# Fitting a minibinder to a helix and a strand edge of HypA

This site on the hydrogenase maturation factor HypA from *Azorhizobium caulinodans* posed two chemical problems at once. A strand edge offered backbone groups in need of hydrogen-bond partners, while a neighboring helix mixed small and nonpolar side chains with charges of both signs. All structures and binding effects described here were computed, and none was measured.

Target sequence: MHEMAICESLRVSMEEAARAQDFSRVTRVRLAIGAFAGVEVEALRFGFDVVMQGSLAEGAELVVLEEEGTAWCFDCNRTVPLATRLDPCPCCGGERLVPNGGTGMTIKDLEVV

Starting binder: NRRIPMNGMSLPALYILYMMATDKGGLSREQRERRALAYVARLPEEERDFHRRFVERVLERAQ

At the start, the binder's first strand and the following loop paired with the target's strand edge, between Ile107 and Val112. Binder Leu11 lay among target Ile6, Leu31, Met105 and Ile107. Each design made one edit to the best design so far.

## The binder's third helix and first strand

The first design made Glu47→His in the binder's third helix, where the glutamate had touched and hydrogen-bonded to target Thr103. Predicted affinity increased greatly, and the edit was kept. His47 had no stable target contact, but binder Leu11, Tyr15 and Tyr18 gained contacts with target Leu10, Ile6 and Glu8, respectively, while some others disappeared. The benefit probably came from the binder settling differently against the target helix.

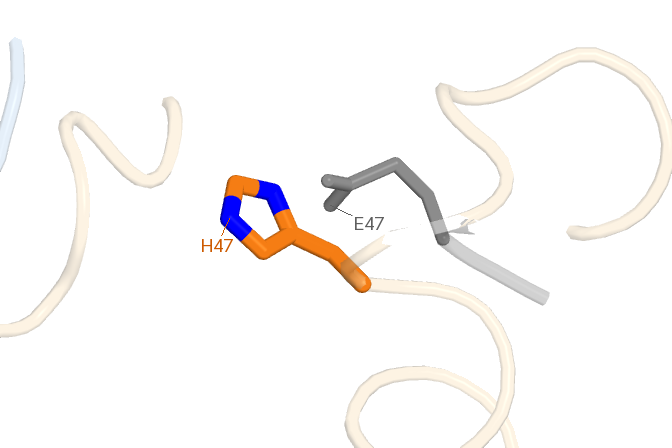
Glu47→His, with the old binder overlaid on the new pose, the old side chain gray and the new one orange; target residues, blue in close-ups, are too distant to appear. These views use one predicted model apiece and draw its polar contacts as dashes; some don't hold up in repeat predictions, and the text doesn't count them.

Phe54→Ser replaced a binder ring that rested against Ser9, Val12 and Ser13 of the target helix. This was predicted to impair binding severely, so Phe54 stayed. The serine only grazed target Glu16 and was presumably too small and polar to cover the same surface.

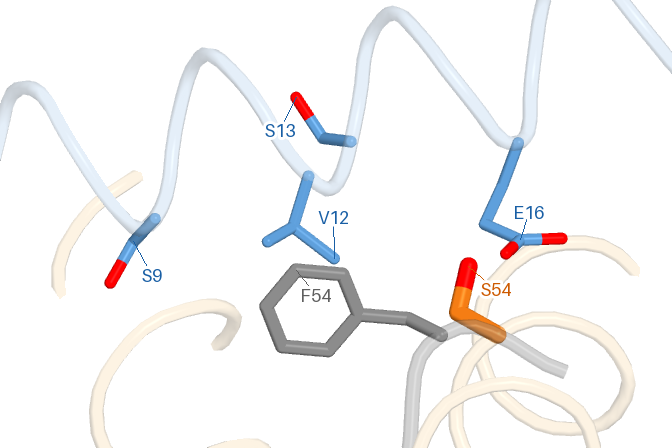
Phe54→Ser beside target Ser9, Val12, Ser13 and Glu16.

One turn along, Arg57→Tyr changed a binder residue that lay against target Val12 and Glu15 and formed a salt bridge with Glu16, close to the like charge of target Arg19. Predicted affinity decreased, and the edit was dropped. Tyrosine preserved the packing and hydrogen-bonded to Glu15, which suggested that a neutral hydrogen bond could not replace the charge pair.

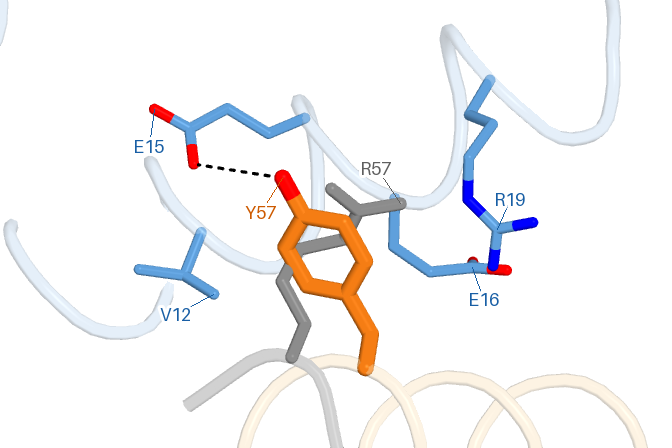
Arg57→Tyr with target Val12, Glu15, Glu16 and Arg19.

In the binder's strand, Pro5→Tyr replaced a residue that only brushed target Lys108 and Asp109. The edit was predicted to impair binding and was discarded. Tyrosine made equally little contact, so its own interactions did not explain the result. Binder Arg3 switched its salt bridge from target Asp109 to Glu111, perhaps because the strand shifted without proline's rigidity.

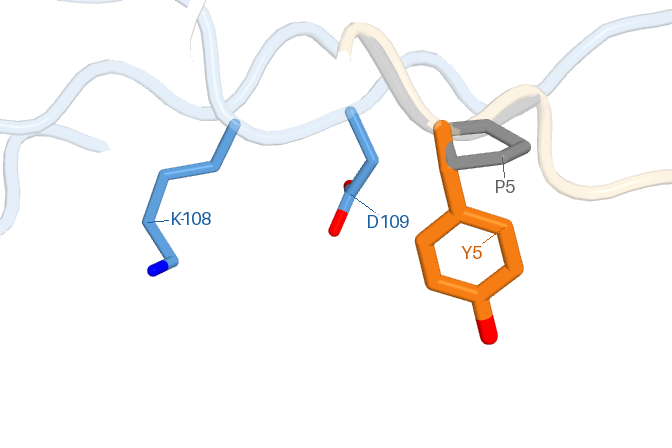
Pro5→Tyr near target Lys108 and Asp109.

Arg57→Val returned to the binder arginine that paired with target Glu16 and covered Val12 and Glu15. A large decrease in predicted affinity followed, and arginine was retained. Valine made no lasting target contact. Losing the packing as well as the salt bridge may explain why it fared worse than tyrosine.

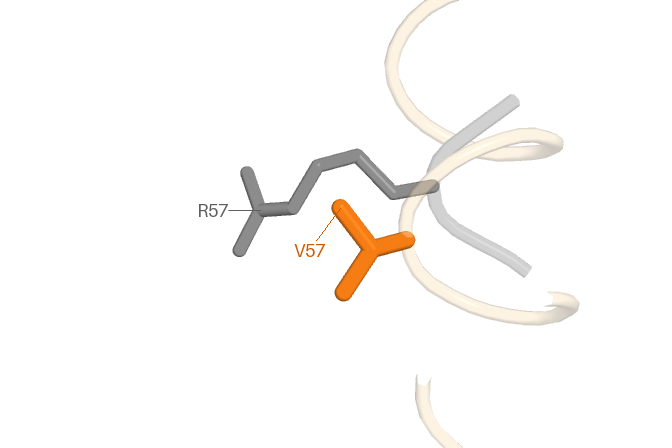
Arg57→Val, with the old binder overlaid on the new pose and no target residue near enough to show.

## Along the target's strand edge

Pro12→Thr altered a residue early in the binder's first helix, where proline leaned on target Met105. Predicted affinity increased slightly, making this the best design so far. Thr12 hydrogen-bonded to the Met105 backbone through both its backbone and its side chain, although binder Gly8 lost a backbone bond to target Ile107. Proline has neither an amide hydrogen nor a hydroxyl, so supplying them plausibly helped.

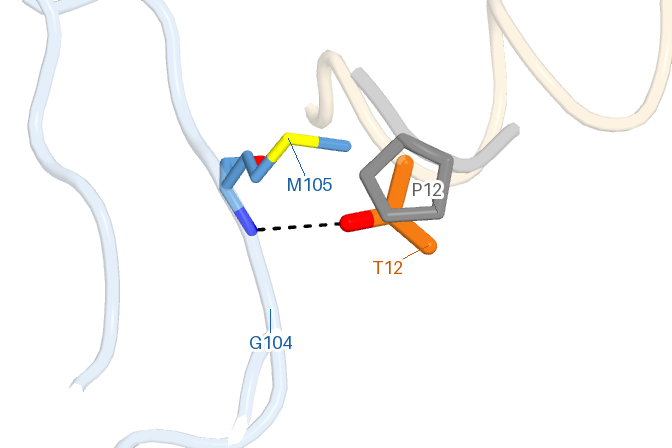
Pro12→Thr beside target Gly104 and Met105.

Arg2→Ile came next. The binder arginine had hydrogen-bonded to the backbones of target Gln21 and Asp22, and had both touched Val112 and paired with its backbone. Predicted affinity was essentially unchanged, and Arg2 stayed. Isoleucine kept only the backbone bond to Val112, implying that the arginine side chain added little overall.

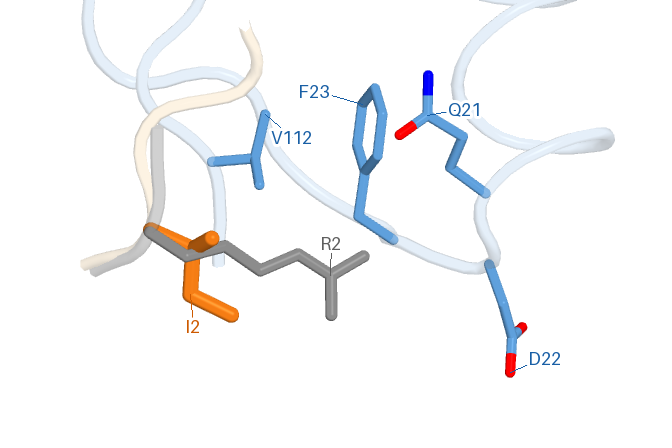
Arg2→Ile with target Gln21, Asp22, Phe23 and Val112.

Its neighbor was edited in Arg3→Phe, at a position that formed a salt bridge with target Asp109. The edit was predicted to leave binding about the same and was not adopted. The ring still lay against Asp109, while binder Asn1 traded its contact with target Thr27 for Glu111 and Val113. The salt bridge seemed dispensable, or easily offset.

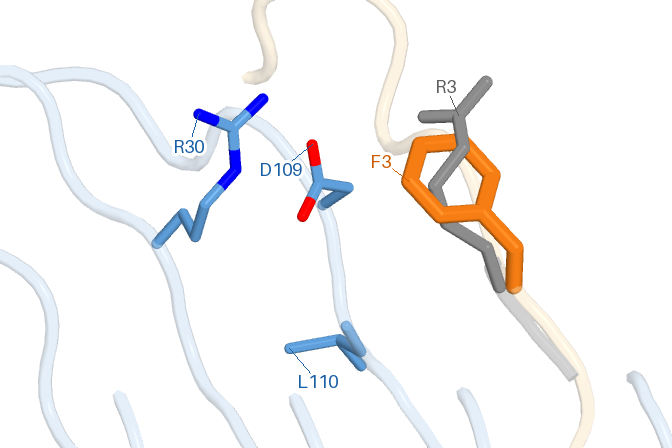
Arg3→Phe with target Arg30, Asp109 and Leu110.

In the binder's loop, Gly8→Phe replaced a residue that now only skimmed target Thr106 and Ile107. Predicted affinity held steady, so glycine remained. The ring found no consistent partner, which probably explained its lack of effect, although binder Asn7 gained backbone bonds to target Ile107 and Lys108.

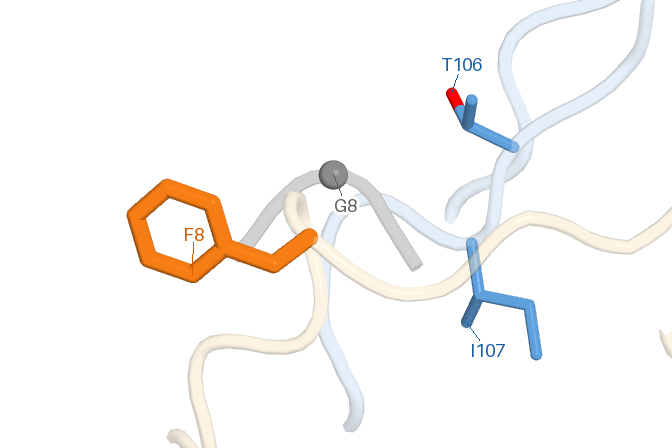
Gly8→Phe near target Thr106 and Ile107.

Arg3→Lys put a different positive side chain at the binder position paired with target Asp109. There was no appreciable change in predicted affinity, and the edit was set aside. Lysine touched Asp109 without a salt bridge and sat near the positive charge of target Arg30. As with phenylalanine, the position appeared tolerant.

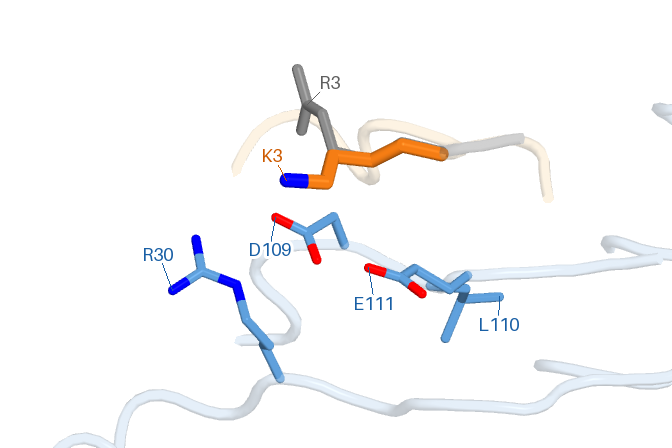
Arg3→Lys with target Arg30, Asp109, Leu110 and Glu111.

Met6→Phe changed a binder loop residue that stretched across target Ile107 through Leu110 and shared a backbone hydrogen bond with Lys108. It was predicted neither to improve nor to impair binding, and methionine stayed. Phenylalanine kept the backbone bond, touched Ile107 and Leu110, and reached target Ala17. Either large nonpolar side chain apparently suited this patch.

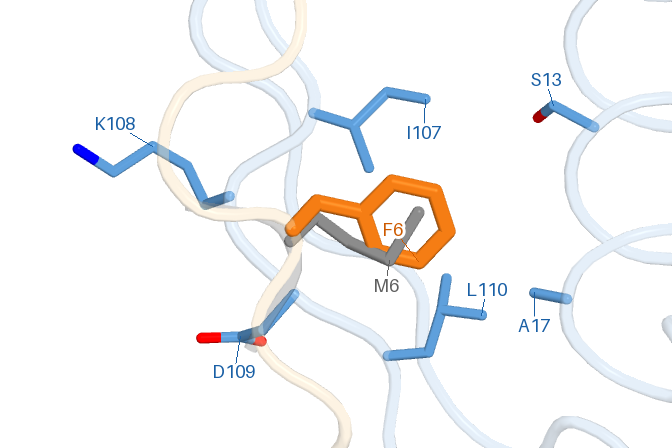
Met6→Phe among target Ser13, Ala17 and Ile107 through Leu110.

## The target helix and its border with the strand

Arg57→Tyr was tried again, now in the binder carrying Thr12. The arginine still contacted target Val12 and Glu15 and paired with Glu16. Predicted affinity decreased, and the edit was rejected. Tyrosine again kept contact with Val12 and hydrogen-bonded to Glu15, strengthening the inference that the Glu16 salt bridge mattered.

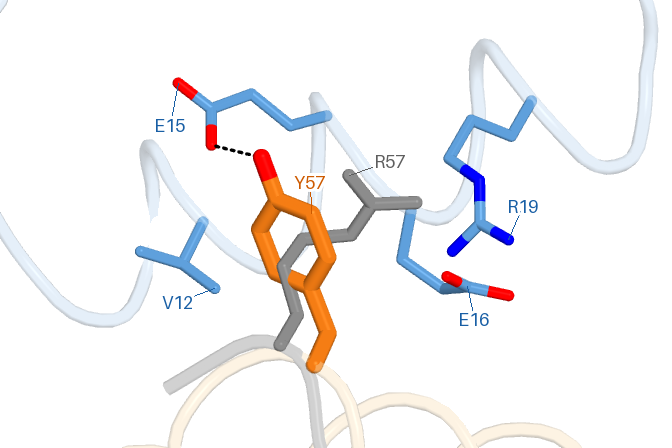
Arg57→Tyr beside target Val12, Glu15, Glu16 and Arg19.

Arg61→Gln edited a binder residue that touched target Val12 and formed a salt bridge with Glu15, near target Arg11. It was predicted to improve binding slightly and was carried forward. Glutamine hydrogen-bonded to both Arg11 and Glu15. Relief of the repulsion between the two arginines may have outweighed the lost salt bridge.

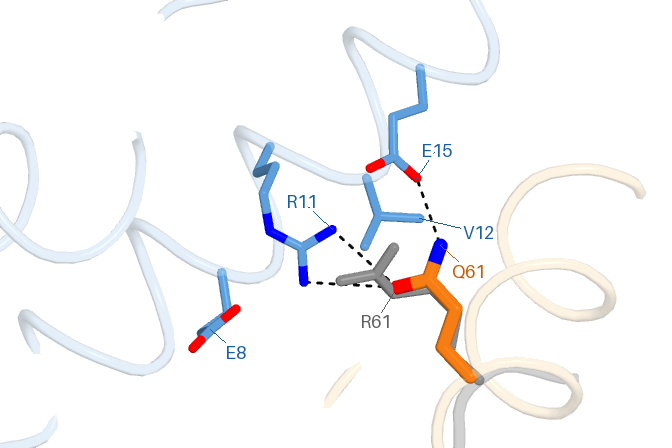
Arg61→Gln with target Glu8, Arg11, Val12 and Glu15.

Met6→Ile placed a branched side chain where the binder's methionine spanned target Ile107 through Leu110. Predicted affinity decreased slightly, so Met6 was retained. Isoleucine kept the backbone bond to Lys108 but packed against Leu110 alone. It probably lacked the reach that let both methionine and phenylalanine cover Ile107.

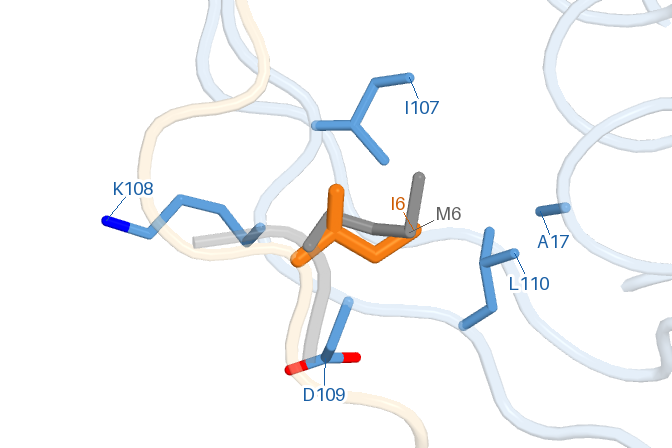
Met6→Ile near target Ala17 and Ile107 through Leu110.

Leu14→Phe enlarged a residue of the binder's first helix that touched target Ser13. The design matched the best design so far in predicted affinity and was not kept. The ring added contact with target Ile107, while binder Phe50 lost contact with Ser13. Such gains and losses may have cancelled.

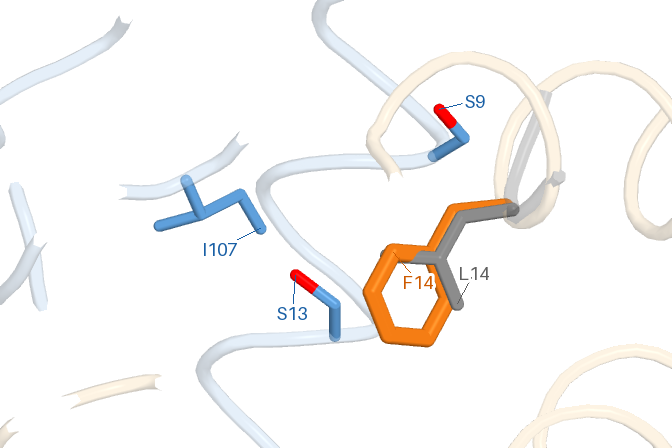
Leu14→Phe with target Ser9, Ser13 and Ile107.

Gln61→Leu exchanged the binder amide that hydrogen-bonded to target Arg11 and Glu15 for a hydrocarbon side chain. Predicted affinity hardly moved, and glutamine stayed. Leucine made neither bond and only lightly met target Val12. The earlier gain at this position therefore seemed to owe more to removing a positive charge than to glutamine's hydrogen bonds, though a new salt bridge between binder Arg53 and target Glu16 could have compensated.

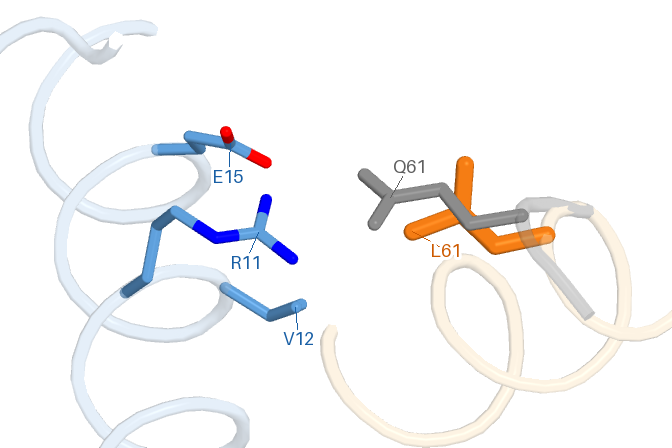
Gln61→Leu with target Arg11, Val12 and Glu15.

## The whole interface

The best design overall combined Glu47→His, Pro12→Thr and Arg61→Gln. Its predicted affinity was far higher than that of the starting binder, and its interface was modelled with confidence.

Final binder: NRRIPMNGMSLTALYILYMMATDKGGLSREQRERRALAYVARLPEEHRDFHRRFVERVLEQAQ

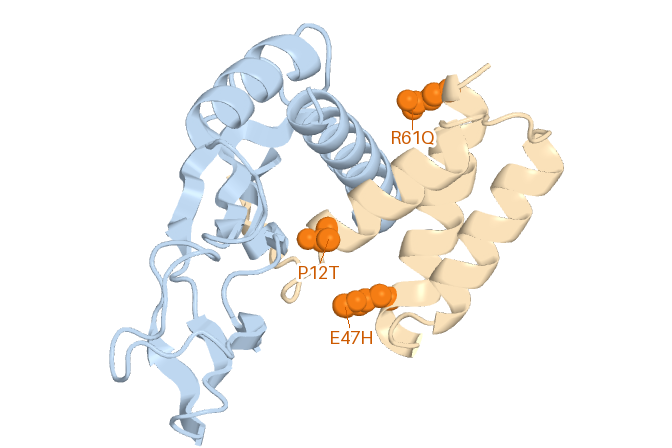
The final complex, with the target pale blue, the binder pale orange and the side chains from Glu47→His, Pro12→Thr and Arg61→Gln as orange spheres.

Along the target's strand edge, the predictions favored backbone pairing from Met105 to Val112, with a slight preference for threonine over proline at binder position 12. Binder position 6 did best with a nonpolar side chain long enough to reach target Ile107 and Leu110, and position 5 with proline rather than tyrosine. Binder Ile4 and Leu11 supplied further packing but were never edited, while positions 2, 3, 8 and 14 tolerated the replacements tried.

Against the target helix, the predictions favored a large nonpolar ring at binder position 54, arginine at 57 to pair with target Glu16 and, more mildly, a neutral residue at 61 beside target Arg11. Histidine was strongly preferred at binder position 47, apparently through its effect on the pose. The choices they most clearly argued against were glutamate at 47 and short side chains at 54 or 57, the positions that covered the helix around target Val12.